A helical minibinder against DNA polymerase III subunit epsilon

The starting design was a three-helix binder of 66 residues, with its second and third helices lying against a largely hydrophobic face of DNA polymerase III subunit epsilon from Bacillales. All structures and binding effects described here were computed, not measured.

Target sequence, possibly a single domain of the protein: MNTNKDNNDVIFLTNPTERIMHPFYNKQIVFTGALSTMTRAEAAKKARACGGLMQGAVTKDTAFVILGHNRRGKSTKHLKAEQLIQLGHDIQIIAEDDFIWLISMQKEYIPSSLQ

Starting binder: EAEREEIRALRREVARLLRILFARAERGGNRISQVILRYIEDLIYHQDLEPSFIRKEIRRLRRKLQ

The two are predicted to dock like this:
């Protein structure tokens, strides 16, 4: 395989003259449940470092709902997010593992030319 | 130098893993996986990265295959 050719099916999010934007950048993020790897305060700090906007309630403007552990089934926030998704709103409910993956890549998206 | 050769080899392995995982994510309609994989692709080919970061991502990508 050779990847330098092209990915015509891939959305063109990369521009050589622009910063590569973290997926959380300028996106409203809501946490629900207890994370197994860090406190919610630590998680919020890391999400803010990626440009995320921390919110306390799920609304139609929420982009990501981060699911922590909830031993009693779905939280109210989780259920609200599912309701809004059914109504057509662009909300992604994501697992703790995916959240941790995303925040681990925060520093690498700043182009060296801006440093 | 040896570090530059290591980075090229690591990028080739990432590219191999990404192709497999993109195909799987597309078949399963897994939106967040596609978001994450595209971000990794952008980083790997458009940033100077430490080999340790790339190795960490390779481990994560391999676990996703299992």
């Amino acid at each position: 395989m050779n990847t330098n050719k092209d990915n015509n099916d891939v959305i063109f999010l990369t521009n050589p003259t622009e910063r590569i934007m973290h997926p959380f950048y300028n996106k409203q993020i809501v946490f629900t449940g207890a994370l197994s790897t860090m406190t919610r305060a630590e998680a919020a700090k890391k999400a803010r470092a990626c440009g995320g906007l921390m919110q306390g309630a799920v609304t139609k403007d929420t982009a990501f709902v981060i699911l922590g552990h909830n031993r009693r089934g779905k939280s109210t926030k989780h259920l609200k997010a599912e309701q809004l998704i059914q109504l057509g709103h662009d909300i992604q409910i994501i697992a703790e593992d995916d959240f941790i993956w995303l925040i681990s890549m925060q520093k690498e998206y700043i182009p060296s030319s801006l440093q | 130098e040896a570090e530059r050769e290591e980075i090229r080899a690591l990028r080739r392995e990432v590219a191999r893993l990404l192709r497999i995982l993109f195909a799987r994510a597309e078949r399963g309609g897994n939106r967040i996986s596609q978001v994450i994989l595209r971000y990794i692709e952008d980083l790997i080919y458009h940033q100077d990265l430490e080999p340790s970061f790339i190795r960490k991502e390779i481990r994560r990508l391999r676990r996703k295959l299992q």

From the binder's helix 2, I36, I40 and L43 covered the target patch formed by W101, L102, M105 and Y109, while Y39 reached target I20, H22 and P23. Binder I32 rested against target I94 and D98, and binder R31 formed a salt bridge with target D90. Helix 3 gathered E57, R60, L61 and K64 around the target's W101. Each variant was made from the best design so far, the incumbent, and compared with it. Substitutions always refer to the binder.

The first variant, F53M+K64Y, ranked far lower than the starting design. In helix 3, F53 had touched target E108 and K64 had lain against target W101. The variant could not be placed reliably on the target, and neither substitution could be blamed alone.

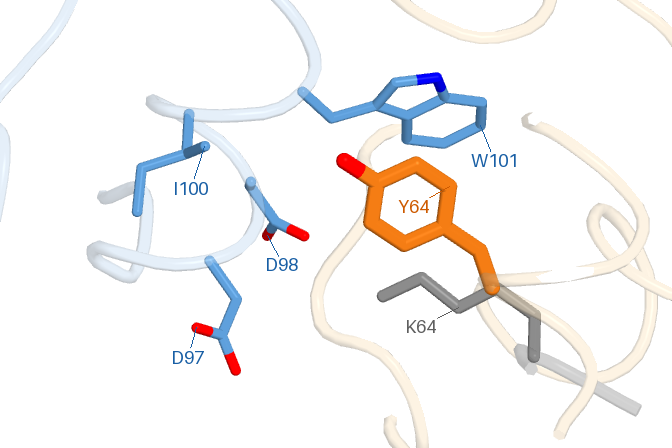
K64Y near target D97, D98, I100 and W101, with the old side chain gray, the new one orange and target residues blue. Throughout, dashed lines are the polar contacts of just the one model drawn; the text follows the consensus of the predictions, so the two can differ.

V35I, in helix 2, left predicted affinity essentially unchanged. The binder moved somewhat, but isoleucine met target P23 as valine had, so the extra carbon apparently added little. Valine stayed.

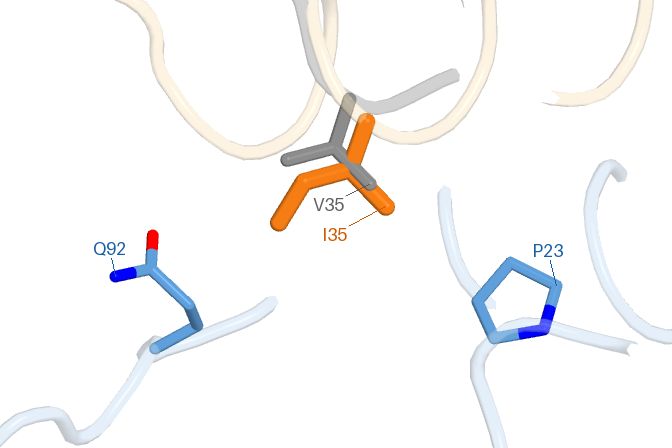
V35I beside target P23 and Q92.

G28E scored far above the starting design and became the incumbent. Neither residue at this position, at the end of helix 1, made a lasting contact with the target. The binder nevertheless resettled: its A15 reached target I11 and its L18 and F22 reached target F12, while its H46 left target I20. Glutamate favors a helix more than flexible glycine does, so the effect may have come indirectly, through the positioning of helix 1.

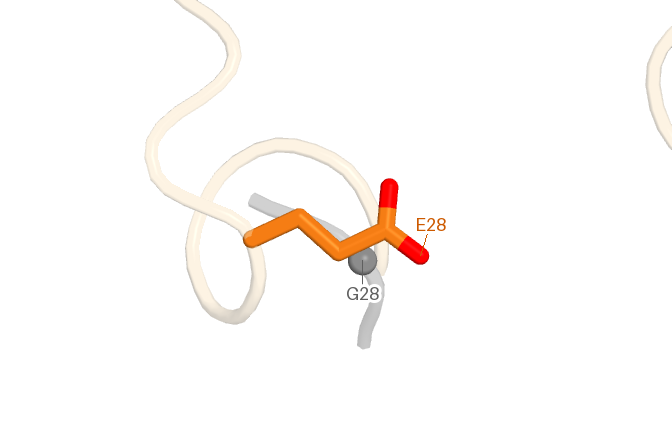
G28E, with no target residue near enough to be drawn.

I32V was predicted to weaken binding greatly. Isoleucine had touched target I94 and D98 and made a backbone hydrogen bond to target Q92. Valine touched all three but lacked that bond, and binder A15 and F22 lost their contacts. The shorter side chain may have seated the start of helix 2 less well.

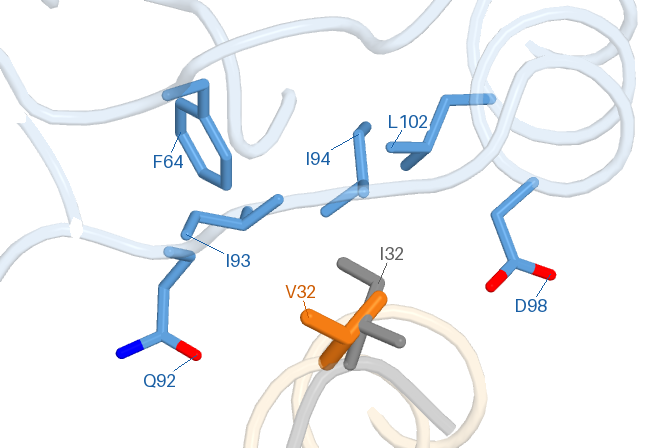
I32V among target F64, Q92, I93, I94, D98 and L102.

F22I+L49R ranked lower than the incumbent. Isoleucine gave up the contact between F22 and target F12, and the arginine, in a loop previously clear of the target, only grazed target E108. Binder L18 also left target F12, and binder E41 traded target V10 and I11 for T14. Losing the aromatic pairing was a plausible cost, though the substitutions were not separated.

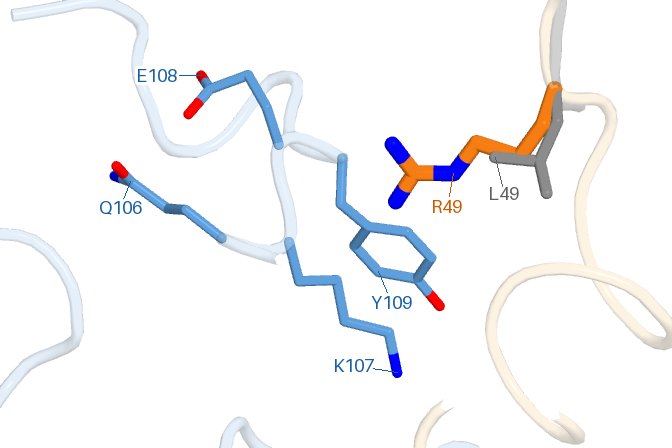
L49R near target Q106, K107, E108 and Y109.

With Q47A, predicted affinity decreased. The loop glutamine had made no persistent target contact, whereas alanine touched target Y109. The binder repositioned, bringing its L43 to target I20 and its F53 to target M105, but helix 1 came away from target I11 and F12. That loss seemingly outweighed the gains.

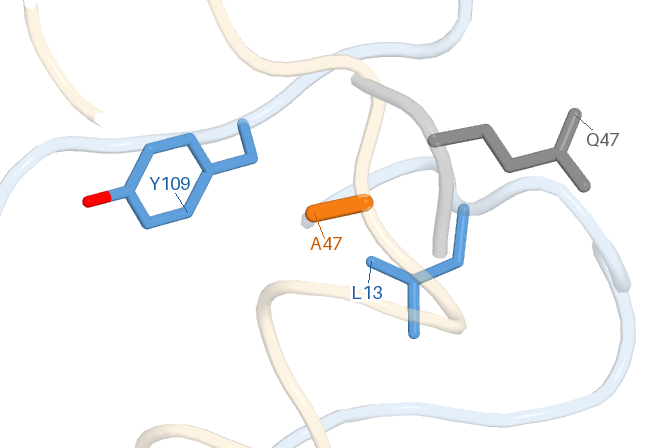
Q47A with target L13 and Y109, the old binder superimposed on the new pose.

The pair I32Q+L61Q scored far below the incumbent. In a rearranged complex, glutamine 32 left target I94 and D98, lay against target A63, F64 and Q92, and hydrogen-bonded to target K27 and the backbone of D90. Glutamine 61 lost the leucine's contact with target W101. The new polar bonds probably could not repay the loss of hydrophobic packing, but each position's share was unknown.

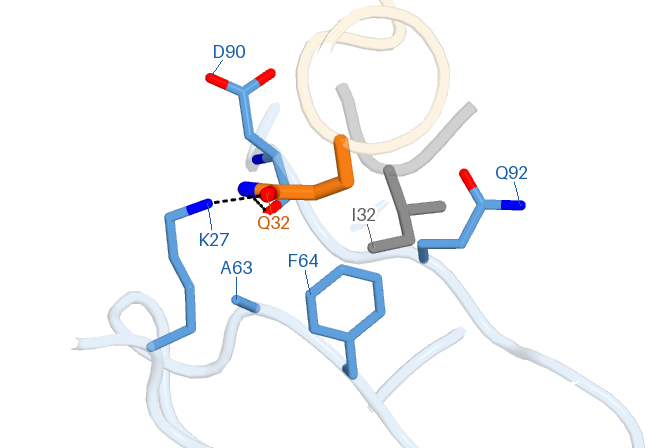
I32Q with target K27, A63, F64, D90 and Q92, the old binder superimposed on the new pose.

I40L+R60F was predicted to strengthen binding, and both substitutions joined G28E in the new incumbent. Leucine kept the isoleucine's contact with target M105 but not with W101. R60 had lain against target W101 and hydrogen-bonded to S104; phenylalanine touched both and extended to target I100. Binder K56 and E57 now supplied hydrogen bonds to target S104, and binder F53 met target M105, although contacts with target V10 and I11 were lost. An aromatic ring would suit this nonpolar surface, but neither substitution was tested alone.

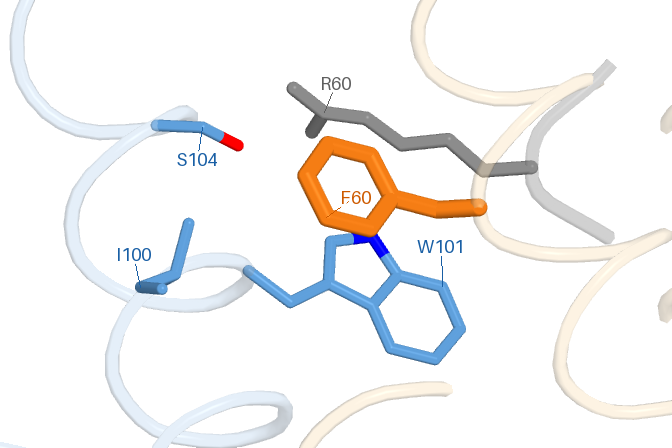
R60F against target I100, W101 and S104.

Tried again on this new background, I32V ranked far lower. Valine still touched target I94 and added Q92, and binder E41 reached target I11. These contacts did not explain the drop, but its recurrence suggested a need for the isoleucine's full size and shape.

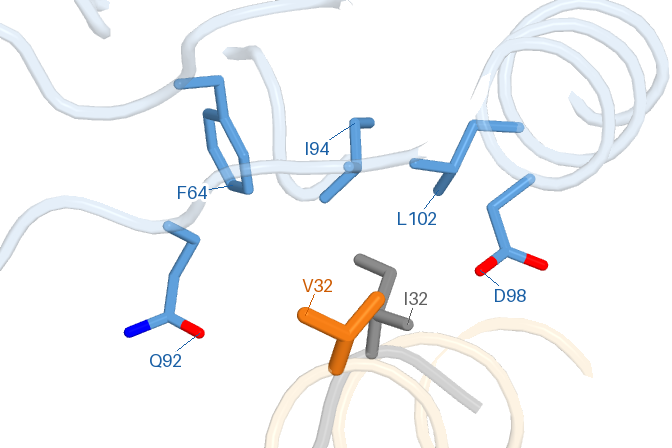
I32V in the new background, among target F64, Q92, I94, D98 and L102.

Y39H lowered predicted affinity sharply. From the middle of helix 2, tyrosine had spanned target I20, M21, H22, P23 and M105, of which histidine kept only P23 and M105. The binder moved, and its D42 lost target R19 and I20. The smaller, more polar ring was probably unable to bridge the target's loop and helix as fully.

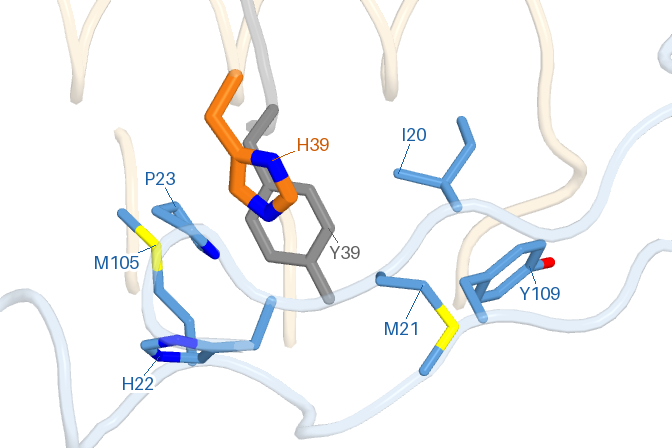
Y39H among target I20, M21, H22, P23, M105 and Y109.

F22Y+L37R scored far below the incumbent. F22 had rested against target F12, and L37, in helix 2, against target W101; the variant had no dependable bound arrangement. Adding a hydroxyl and a charge at hydrophobic contacts could have been disruptive, though either substitution might have been responsible.

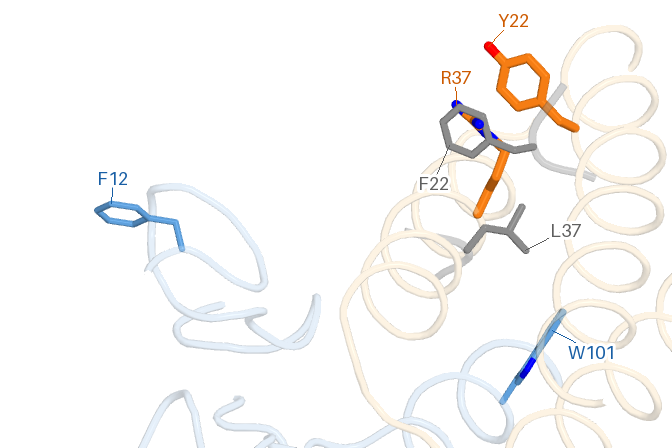
L37R and F22Y with target F12 and W101.

R19S ranked about level with the incumbent and was not adopted. The helix 1 arginine had only brushed target D9, and serine made no regular contact, so that pairing of opposite charges appeared to matter little.

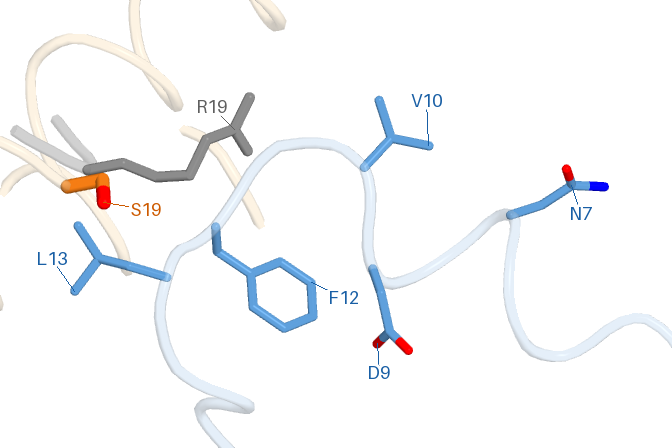
R19S near target N7, D9, V10, F12 and L13.

I32T was predicted to weaken binding. Threonine kept the contact with target I94 and hydrogen-bonded to target Q92 through both backbone and side chain, while binder F53 left target M105. The setback was smaller than with the similarly sized valine, perhaps because these bonds partly offset the missing hydrophobic bulk.

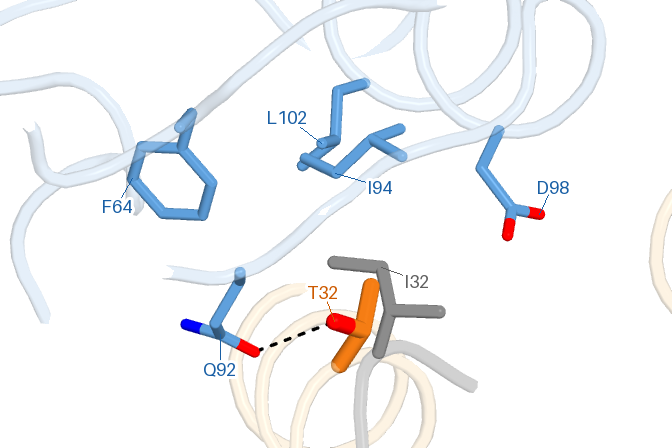
I32T among target F64, Q92, I94, D98 and L102.

For F53L, the decrease in predicted affinity was large. Phenylalanine had lain against target M105, whereas leucine merely skimmed target Y109. Further along helix 3, E57 lost target S104 and M105, and F60 lost target I100. The ring seemed to help seat that helix, a reading also consistent with F53M+K64Y.

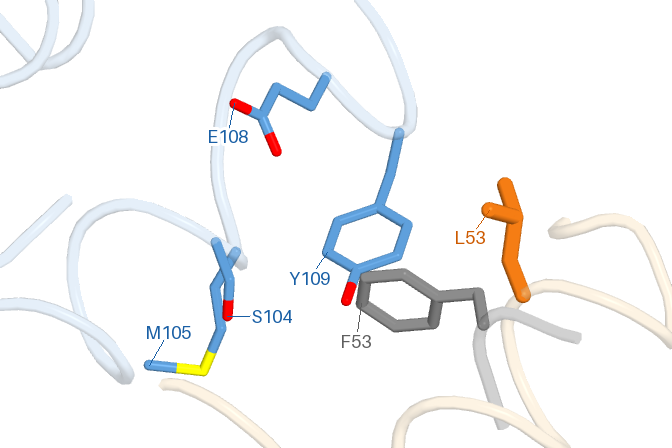
F53L near target S104, M105, E108 and Y109.

L37M ranked far lower than the incumbent. Leucine had fitted against target W101, which methionine scarcely reached. Binder K56 and E57 lost their hydrogen bonds to target S104, and binder E41 left target F12. Hydrophobicity alone was apparently insufficient, and the branched shape of leucine may have mattered.

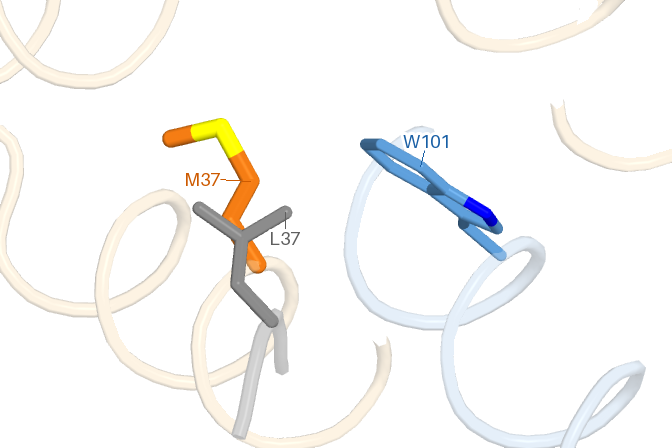
L37M beside target W101.

Y39E scored far below the incumbent. The tyrosine had linked target I20 through P23 with M105, and with glutamate no trustworthy complex emerged. A short, charged side chain would suit this largely nonpolar site poorly, which agreed with the result for histidine.

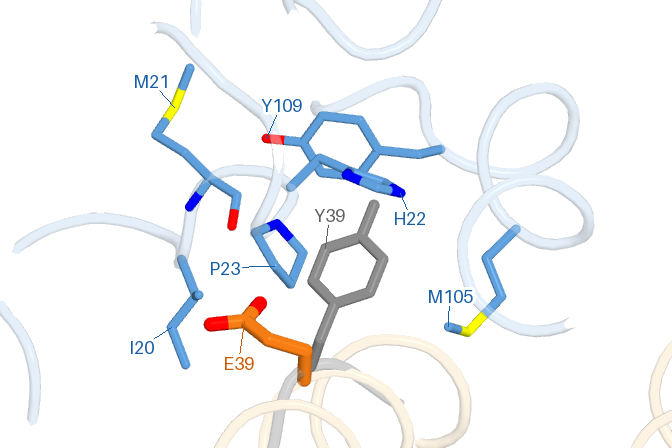
Y39E with target I20, M21, H22, P23, M105 and Y109, the variant superimposed on the earlier design's pose.

K64Q was predicted to weaken binding substantially. In the incumbent, lysine formed a salt bridge with target D98 and lay along target W101; glutamine retained only a faint contact with D98. The binder shifted, separating its R31 from target D90 and its I32 from target I94. Lysine probably served through both its charge and its long aliphatic stem, a combination that the earlier tyrosine also lacked.

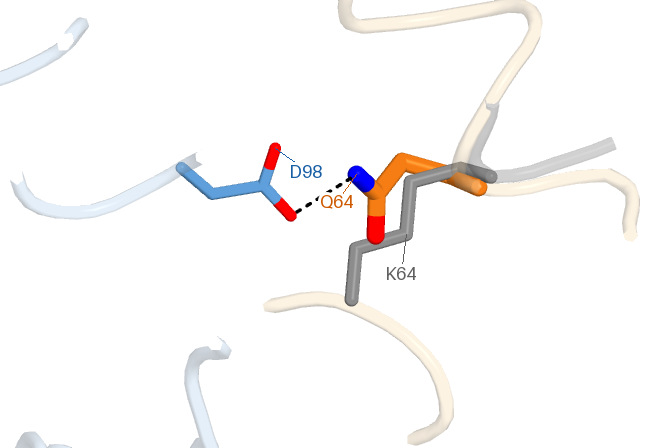
K64Q near target D98.

R31T brought a steep fall in predicted affinity. Threonine preserved the arginine's contact with target Q92 but not its salt bridge to target D90. Farther along helix 2, E41 left target F12, and D42 and H46 left target R19. The charge pair may have anchored the start of this helix.

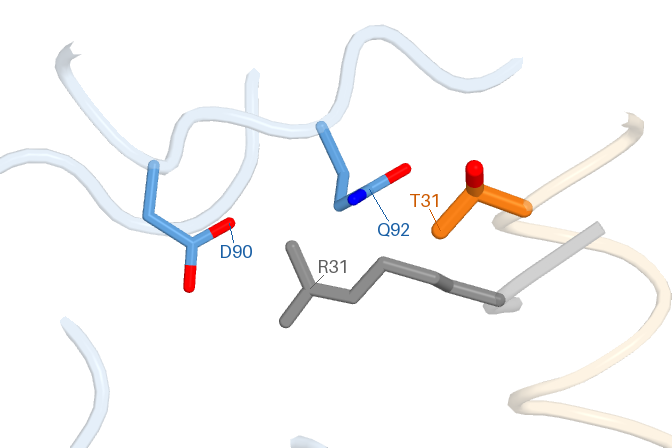
R31T beside target D90 and Q92.

The best design overall was G28E+I40L+R60F, which ranked far higher than the starting design and had a confidently predicted interface.

Final binder: EAEREEIRALRREVARLLRILFARAEREGNRISQVILRYLEDLIYHQDLEPSFIRKEIRFLRRKLQ

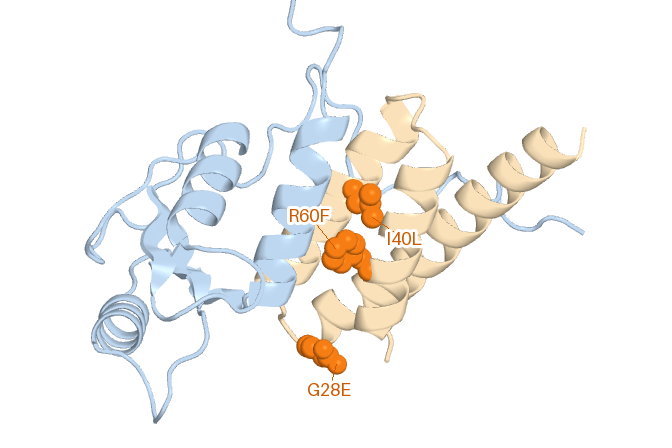
The final complex, with the target pale blue, the binder pale orange and side chains that differ from the start as orange spheres.

For this target, the predictions favored hydrophobic cover around its W101 and M105, supplied by binder I36, L37, L40, L43, F53, F60 and L61, with E57 hydrogen-bonding to target W101 and S104. Shape mattered, since leucine outranked methionine at binder position 37 and phenylalanine outranked leucine at 53; L40 and F60 were supported only as a pair. The predictions also favored a large aromatic residue at binder position 39 against target I20 through P23, isoleucine at 32 against target I94, and long cationic side chains at 31 and 64 opposite target D90 and D98. Glutamate was preferred to glycine at binder position 28, where it accompanied contact between helix 1 and target F12. Binder positions 19 and 35 tolerated the substitutions tried. The changes to avoid, by these predictions, were shrinking the hydrophobic anchors or making them polar, removing either salt bridge to the target's aspartates, and loop changes that drew helix 1 away from the target.